Tuning an antibody against a Ruminococcus pre-peptidase C-terminal domain protein

The target was a pre-peptidase C-terminal domain-containing protein from Ruminococcus, possibly just one domain of it: METKADETINGSIGFVNDKKEYDQYDWYMFNINERKHIIINTNSPEPFQYEIRLIGTDGEQTLSYTTCRGEIETIEYDLEPGRYYIRIYSSNYGEYEFSYNLNYDFNDG

The starting binder was an antibody Fv: VH: QVQLQQSGPELVKPGVSVKISCKASGYTFTDHLIYWVKQRPGQGLEWIGWINPITGKTKYNEKFKGKATLTADTSSSTASMQLSSLTSEDSAVYFCAREEQFLMLYWGQGTSVTVSS VL: DIVLTQSPASLAVSLGQRATISCRASESLEVYGYNYLNWYQQKPGQPPKLLIYRASTLQSGIPARFSGSGSRTDFTLTINPVEADDVATYYCQQNKRDPQTFGSGTKLEIK

Predicted starting complex, target first:
């Protein structure tokens, strides 16, 4: 999902159906054309456990990582120009879909 | 394979400090938090806190604030815990463990710290 | 802090019999139907080993004779049948919120 800075995203994860098919991953992507310092914030309304990763231009490398359990958590990182990804993941699966909030913005240094 | 290799036993006098190391291999060190756990003989287990190796962010059990200081060195894939102002209450085995989806799945072998007068 | 009370403190069981270990939490460990109560086994001179997570999910590589049950505040680890290799101390542990906490442990022996 392509996103824009300074925009709050309300996402959900842990989708379940009676075939036990679930979405443990939410992926977001953004592009930058110059060197930027990113600030990423996330939280959930309940102590639902999930992780958030900032992923490099290859779509594989973890640039930064944290876990969230209800409180606001923050990732900061210095980025070179390119395409980047934010991955939300929870190992919890079952009958419930969990909500989280995600936003990011840039400091010009 | 994931491995956490801790530094060797420490025998120290009260009032000094000690630094316990935990060297990670078999995975990308910066991809996971490192947890620390204390075990006194016959007393069970106490969670000390964690460090994020990339950001340096830490979280401590309030009981250990001022006692334990967690650091990480990404160039050597090593997490460390410094224990300050040691007393007999600090004599224990200390473990590092790698976080795995909010679980402590991979553990170091433990480091014995003995504080004697 | 969430207090976990284990019982019994020690347990002697004959080979081939069932061992049952209880853990009670001072508050509910349930979040959206998931119970954040885990079980660890620890043998002398070794680190703890994860057996069961989220109350009832068997960790990969752990024998099926280990099982977990319960919800909210009351949880049980069952070992059936008990084998000689199961001589150890067992700890419940909660990871619902920080500080994460452990029960006081239950020492299992063969009688």
């Amino acid at each position: 999902m392509e996103t824009k800075a300074d925009e709050t995203i309300n996402g959900s994860i842990g989708f379940v159906n009676d075939k036990k098919e679930y979405d443990q991953y939410d992926w977001y992507m953004f592009n930058i054309n110059e060197r930027k310092h990113i600030i990423i914030n996330t939280n959930s309304p309940e102590p639902f456990q999930y992780e958030i990763r900032l992923i490099g231009t290859d779509g594989e490398q973890t640039l930064s990582y944290t876990t969230c359990r209800g409180e606001i958590e923050t990732i900061e990182y210095d980025l070179e120009p390119g395409r980047y990804y934010i991955r939300i993941y929870s190992s919890n699966y079952g009958e419930y879909e969990f909500s989280y909030n995600l936003n990011y913005d840039f400091n010009d240094g | 394979q994931v491995q956490l290799q801790q530094s060797g036993p420490e025998l120290v006098k009260p009032g000094v400090s000690v630094k316990i190391s935990c060297k990670a291999s078999g995975y990308t060190f910066t991809d996971h938090l490192i947890y620390w756990v204390k075990q006194r003989p016959g007393q069970g287990l106490e969670w000390i806190g964690w460090i994020n190796p990339i950001t340096g962010k830490t979280k401590y059990n309030e009981k250990f604030k001022g006692k334990a200081t967690l650091t990480a060195d990404t160039s050597s894939s090593t997490a460390s815990m410094q224990l300050s102002s040691l007393t007999s209450e600090d004599s224990a085995v200390y473990f590092c463990a790698r976080e795995e989806q909010f679980l402590m799945l991979y553990w170091g072998q433990g480091t014995s710290v003995t504080v004697s007068s | 802090d969430i207090v976990l009370t284990q019982s019994p403190a020690s347990l002697a069981v004959s080979l081939g019999q069932r061992a049952t270990i209880s853990c009670r939490a001072s508050e509910s460990l349930e979040v959206y139907g998931y119970n954040y109560l885990n079980w660890y086994q620890q043998k002398p001179g070794q680190p703890p080993k994860l057996l069961i997570y989220r109350a009832s999910t068997l960790q990969s590589g752990i024998p099926a004779r280990f099982s977990g049950s319960g919800s909210r505040t009351d949880f049980t680890l069952t070992i059936n049948p008990v084998e000689a290799d199961d001589v150890a101390t067992y700890y419940c542990q909660q990871n619902k919120r920080d500080p994460q906490t452990f029960g006081s442990g239950t020492k299992l022996e063969i009688k």

Binder residues are marked HC for the heavy chain or LC for the light chain, and any residue without a prefix is the target's. Numbering runs sequentially along each chain rather than following an antibody scheme. All structures and binding changes here came from computation, and none was measured in the lab.

The site spanned several strands and the loops beside them. The heavy chain covered the strands, with HC L33, HC N52 and HC I54 along L63 to Y65, HC K57 in a salt bridge with E73, HC Q101 against Y89, and HC F102 on Q49 and T67. The light chain's CDR-L1 lay over E46 to Q49 and N92 to G94, while LC R54 hydrogen-bonded to S91 and N92. In CDR-L3, LC D98 formed a salt bridge with R69.

A script chose the mutations. Each step was made on the best design so far, called the baseline, and compared with it.

Step 1. LC Y36L, placed in the starting design, shifted predicted binding favorably. The CDR-L1 tyrosine had packed against Q49 and N92 and hydrogen-bonded to N92, whereas leucine kept only the packing on Q49. Its neighbors rearranged: LC Y32 left F98 for F48, Y93 and G94, and LC Y34 lost its contacts with F98 and the G94 backbone. The smaller side chain may have let the loop settle in a way that outweighed the lost hydrogen bonds. This variant became the baseline.

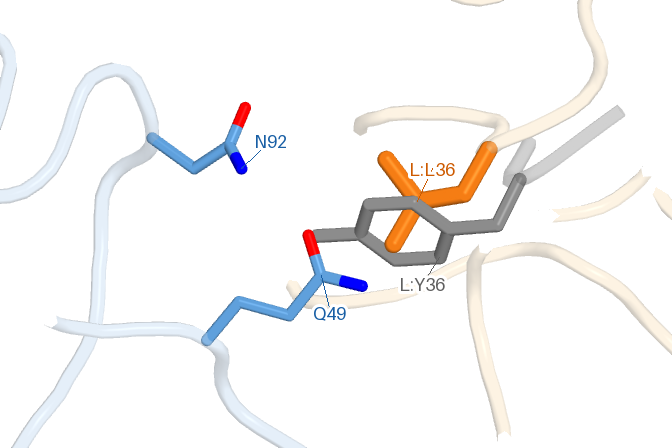
LC Y36L beside Q49 and N92, with the old side chain in gray, the new one in orange and the target's residues in blue. These views use one predicted model apiece and draw its polar contacts as dashes; the text follows the consensus of the predictions, so the two can differ.

Step 2. Given HC N52H and LC L36R, predicted binding dropped sharply. HC N52, in CDR-H2, had packed on Y65 and hydrogen-bonded to its backbone, and LC L36 had rested on Q49. The variant could not be placed on the target with confidence, so there were no new contacts to read. A histidine ring may not have fitted where the compact amide did, or a long, charged arginine may have crowded Q49. The pair was discarded without showing which mattered more.

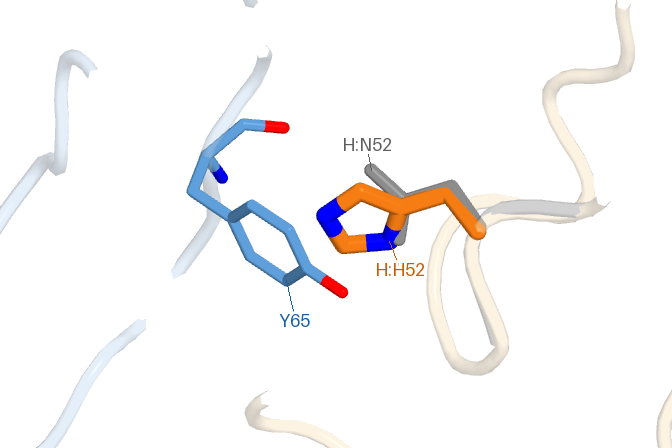
HC N52H near Y65, with the variant laid onto the baseline's pose.

Step 3. With LC V31L and LC T57H, the modelled affinity decreased. Valine in CDR-L1 had packed on P47, and the longer leucine reached F48 as well. LC position 57, in CDR-L2, made no consistent contact as either threonine or histidine. The contacts did not explain the loss, and neither mutation was tested alone. Both were dropped.

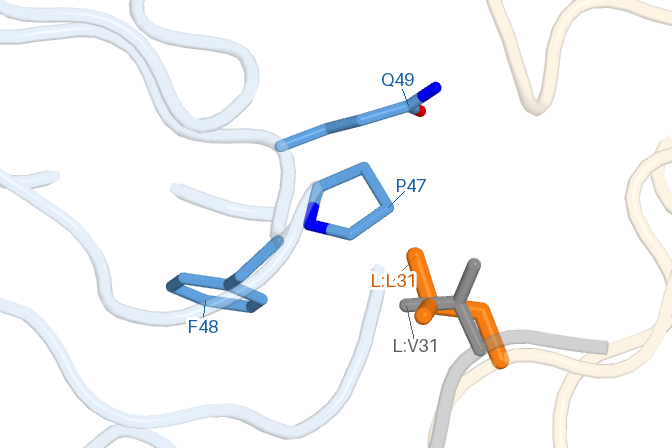
LC V31L next to P47, F48 and Q49.

Step 4. HC L33Y was predicted to be an affinity-reducing change. The CDR-H1 leucine had packed on Y65 and hydrogen-bonded to it through its own backbone. Tyrosine kept the packing but not that bond, and it added packing on T67 and hydrogen bonds to T66 and the T67 backbone. Elsewhere, HC N52 stopped packing on Y65, and LC Y32 moved from Y93 and G94 to Y96 and F98. The bulkier ring may have bought its local contacts by nudging the rest of the antibody out of position. Leucine stayed.

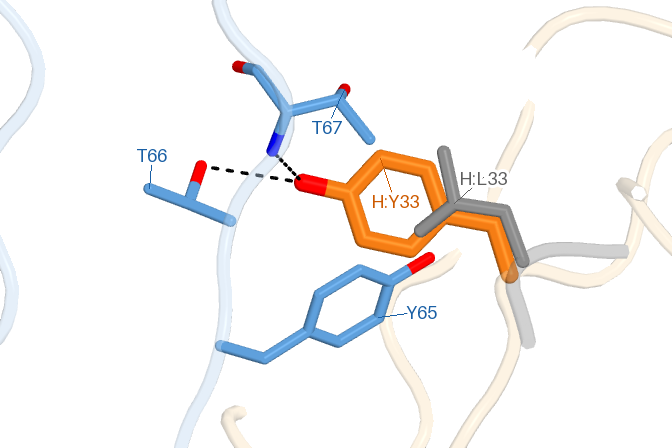
HC L33Y alongside Y65, T66 and T67.

Step 5. The LC R97K variant was expected to bind about as tightly as the baseline. This CDR-L3 arginine had only grazed R69, and lysine made no lasting contact. Nearby, LC Y32 gained a hydrogen bond to E46 but left G94, LC V31 and LC L36 reached F48, and LC K96 left P47. Swapping one positive side chain for another at the rim apparently mattered little, and the baseline was unchanged.

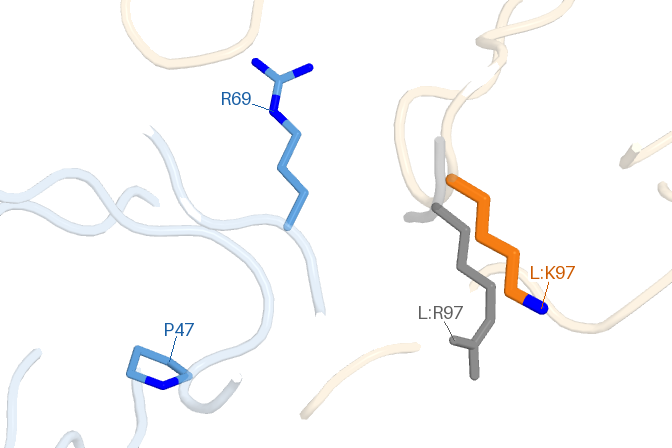
LC R97K with P47 and R69.

Step 6. With HC N52T and HC F102L, the binder was predicted to rank far below the baseline. HC F102, in CDR-H3, had packed across Q49, T67 and R69, while HC N52 had held Y65. No reliable binding pose emerged for the variant. Leucine is hydrophobic but lacks phenylalanine's broad, flat face, and threonine has less reach than asparagine, so both patches may have loosened at once. Neither mutation was kept.

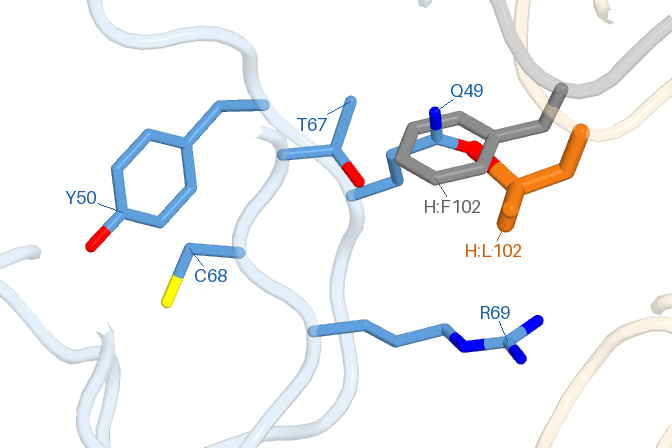
HC F102L among Q49, Y50, T67, C68 and R69.

Step 7. HC F102K and LC N95L, placed in the baseline, shifted predicted binding very unfavorably. LC N95, in CDR-L3, had hydrogen-bonded to Q49 through its backbone, on the same patch that HC F102 covered. The modelled complex was again too uncertain to interpret. Lysine would remove the aromatic ring and put a positive charge near R69, while leucine might disturb the shape of CDR-L3. Either could have been responsible, and both were rejected.

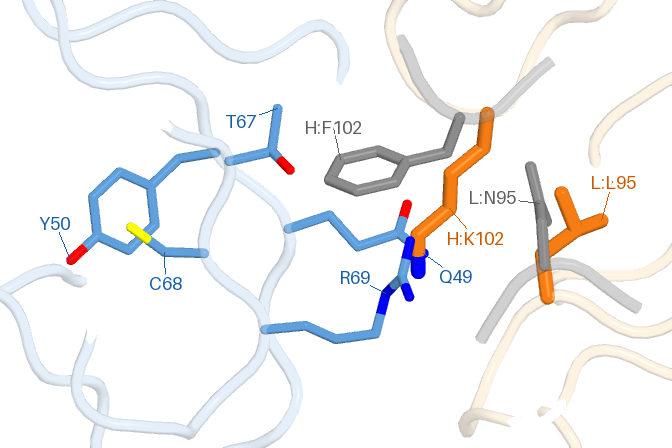
HC F102K and LC N95L around Q49, Y50, T67, C68 and R69, with the variant laid onto the baseline's pose.

Step 8. Given HC N52T and HC K57Q, both in CDR-H2, computed binding dropped. Threonine still packed on Y65 but lost the hydrogen bond to its backbone. Glutamine gave up the salt bridge with E73 and hydrogen-bonded to the T74 backbone instead. HC K59 took over E73, and HC T55 and HC F102 picked up S64 and S90, but these gains evidently fell short, and the variant was set aside. Because a pose survived here with HC N52T, the larger loss in step 6 probably involved HC F102L.

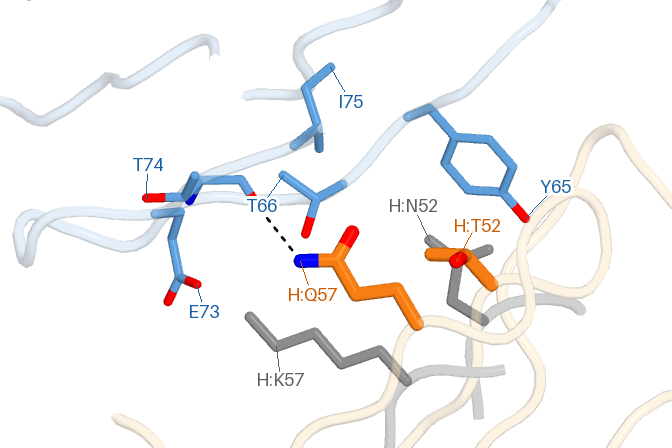
HC K57Q and HC N52T near Y65, T66, E73, T74 and I75.

Step 9. With HC N52D and HC I54R, the predicted affinity decreased steeply. These CDR-H2 positions had worked side by side, the isoleucine packing on S64 and Y65 and the asparagine bonding to the Y65 backbone. The variant had no dependable pose. Aspartate has asparagine's shape but normally cannot donate a hydrogen bond, and arginine put a charge where a hydrophobic side chain had sat. Two new charges may have been a poor match for this uncharged stretch of strand. The baseline stood.

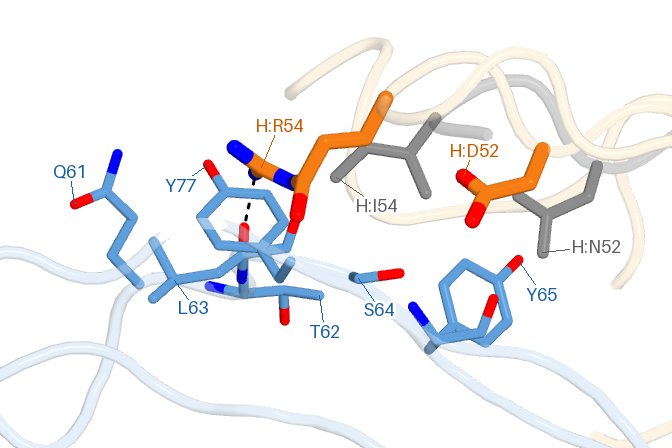
HC I54R and HC N52D beside Q61, T62, L63, S64, Y65 and Y77.

Step 10. LC Y34T came out as an affinity-neutral change in the prediction. The CDR-L1 tyrosine had packed on N92 and Y93, and threonine touched only N92. Elsewhere, HC Q101 gained a hydrogen bond to D23, and the LC N95 backbone lost its bond to Q49. The ring seemed dispensable, but removing it brought no advantage, so tyrosine was retained.

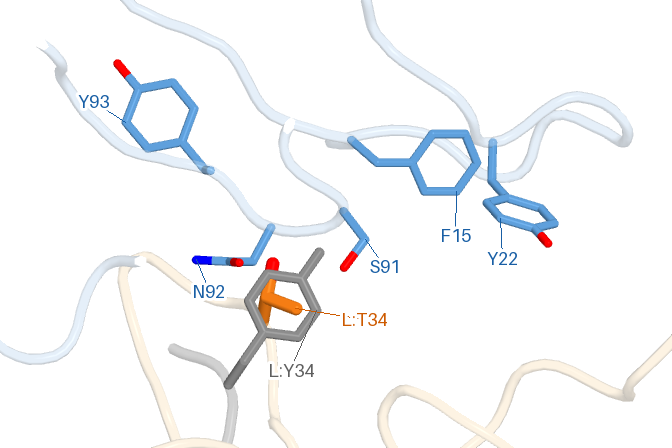
LC Y34T with F15, Y22, S91, N92 and Y93.

Step 11. The variant carrying HC K59G and LC R54P was predicted to bind far less tightly than the baseline. HC K59, in CDR-H2, had only brushed E71. LC R54, in CDR-L2, had done much more, packing on Y22 and hydrogen-bonding to N92 and the S91 backbone. No trustworthy pose was found. Proline looked the likelier cause, since it cannot make arginine's hydrogen bonds and constrains the backbone, though glycine could also have loosened CDR-H2. Neither went forward.

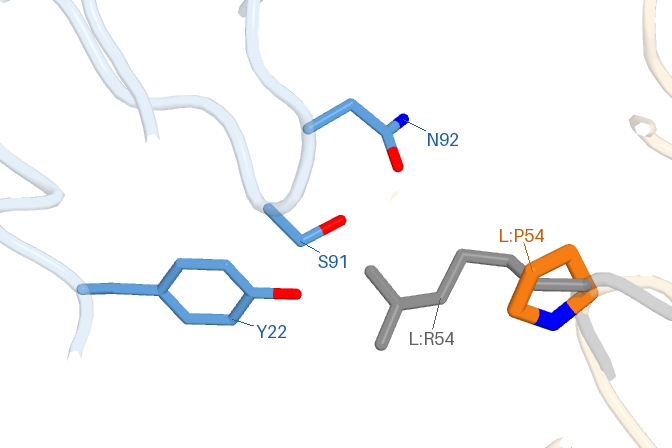
LC R54P near Y22, S91 and N92, with the variant laid onto the baseline's pose.

Step 12. With HC L33Y and LC D98W, the binder's predicted rank fell far below the baseline. HC L33 had sat against Y65, and LC D98 had formed the salt bridge with R69. The variant did not settle into a credible pose. HC L33Y alone had cost less in step 4, which suggested that replacing the small acid with a bulky, neutral tryptophan added to the damage. The pair was discarded.

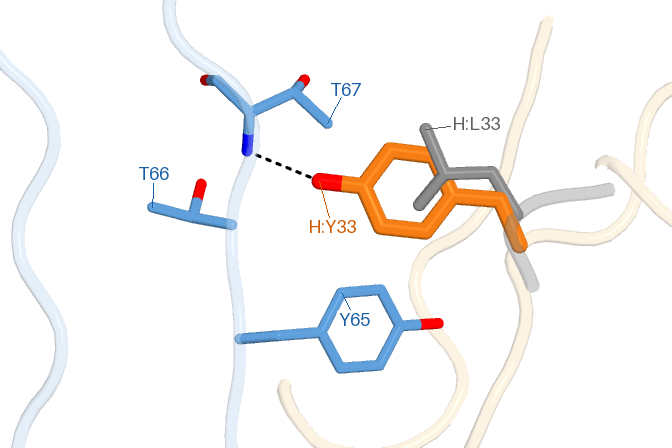
HC L33Y next to Y65, T66 and T67.

Step 13. HC I54L and HC Q101D, placed in the baseline, moved predicted binding in a favorable direction. Leucine kept isoleucine's packing on S64 and Y65 and extended it to T62. In CDR-H3, aspartate still packed on Y89, as glutamine had, and added hydrogen bonds to Y89 and S91. HC N52 gained a further hydrogen bond to Y65 and LC V31 reached F48, while HC L33 lost its hold on Y65. Leucine's shape plausibly suited the strand, and a carboxylate is a good partner for hydroxyl groups, but the credit could not be divided. Both mutations joined the baseline.

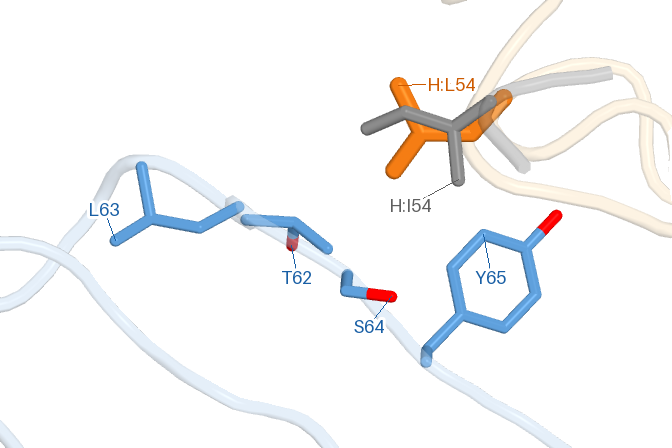
HC I54L against T62, L63, S64 and Y65.

Step 14. Given LC V31I, predicted binding dropped heavily. Isoleucine packed on P47 and F48 just as valine had, so its own contacts did not account for the loss. HC D101 gained packing on S91, but LC Y32 left Y93, G94 and E95 for Y96 and F98, much as it had in step 4. One extra methyl group may have been enough to displace CDR-L1, a reading that would also fit the larger leucine in step 3. Valine stayed.

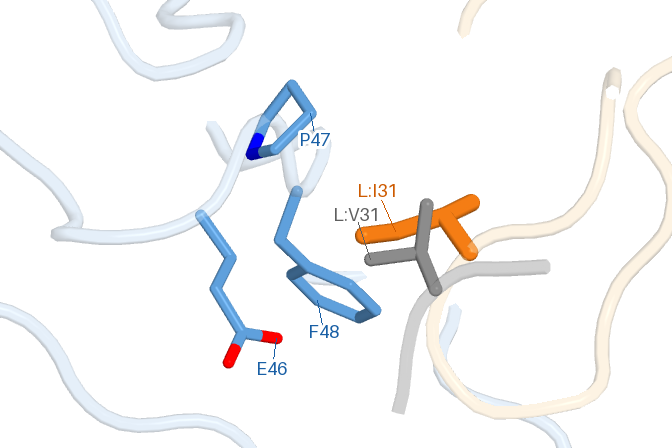
LC V31I beside E46, P47 and F48.

Step 15. With LC D98E and LC Q100E, both in CDR-L3, the modelled affinity increased. At LC position 98, the longer glutamate kept the salt bridge with R69 and added packing against it. LC Q100 had hardly reached R69, but its replacement both packed on it and formed a salt bridge. HC Y35 also gained a hydrogen bond to R69, HC F102 reached C68, HC K59 switched from E71 to E73, and LC V31 left F48. Surrounding the arginine with long acidic side chains probably drove the gain, although neither mutation was tried separately. Both were carried forward.

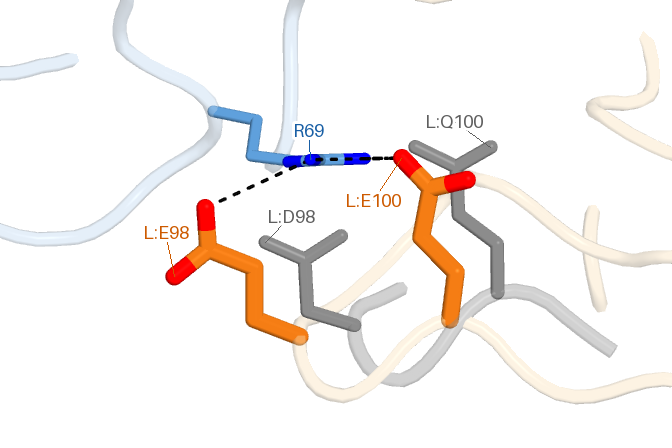
LC D98E and LC Q100E around R69.

The best design overall came from step 15 and combined HC I54L, HC Q101D, LC Y36L, LC D98E and LC Q100E. It was predicted to bind far better than the starting antibody, with a confidently modelled interface.

Its sequence was: VH: QVQLQQSGPELVKPGVSVKISCKASGYTFTDHLIYWVKQRPGQGLEWIGWINPLTGKTKYNEKFKGKATLTADTSSSTASMQLSSLTSEDSAVYFCAREEDFLMLYWGQGTSVTVSS VL: DIVLTQSPASLAVSLGQRATISCRASESLEVYGYNLLNWYQQKPGQPPKLLIYRASTLQSGIPARFSGSGSRTDFTLTINPVEADDVATYYCQQNKREPETFGSGTKLEIK

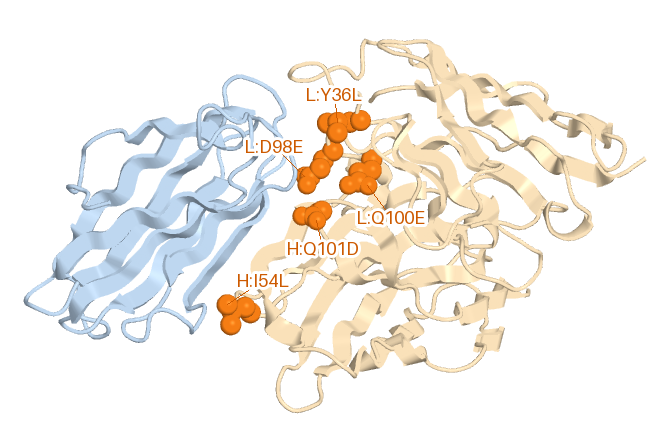
The whole final complex, with the target in pale blue, the binder in pale orange and the side chains that differ from the start as orange spheres.

So what does this target want from a binder? Around R69, the predictions favored glutamates at LC positions 98 and 100, with the aromatic ring of HC F102 spread over Q49, Y50 and T67 to R69. Along T62 to Y65, they favored a hydrogen-bonding asparagine at HC position 52 and a hydrophobic leucine at HC position 54. The best design also offered aspartate at HC position 101 to Y89, the lysines HC K57 and HC K59 to E73, and LC R54 to S91 and N92. Most of these preferences rested on paired mutations, so they are less certain for any one position.

Single mutations favored modest hydrophobic side chains at three places: valine at LC position 31 by P47, leucine at LC position 36 by Q49, and leucine at HC position 33 by T67. The better designs also kept LC Y32 against Y93 and G94. LC Y34 and LC R97 each tolerated the one substitution tried.

The predictions argued against extra bulk at LC position 31 or HC position 33, new charges against S64 and Y65, and removing the ring of HC F102, the acid facing R69 or the hydrogen bonds of HC N52 and LC R54. They also argued against judging a mutation by its own new contacts, since a side chain could touch more of the target while the design as a whole fared worse.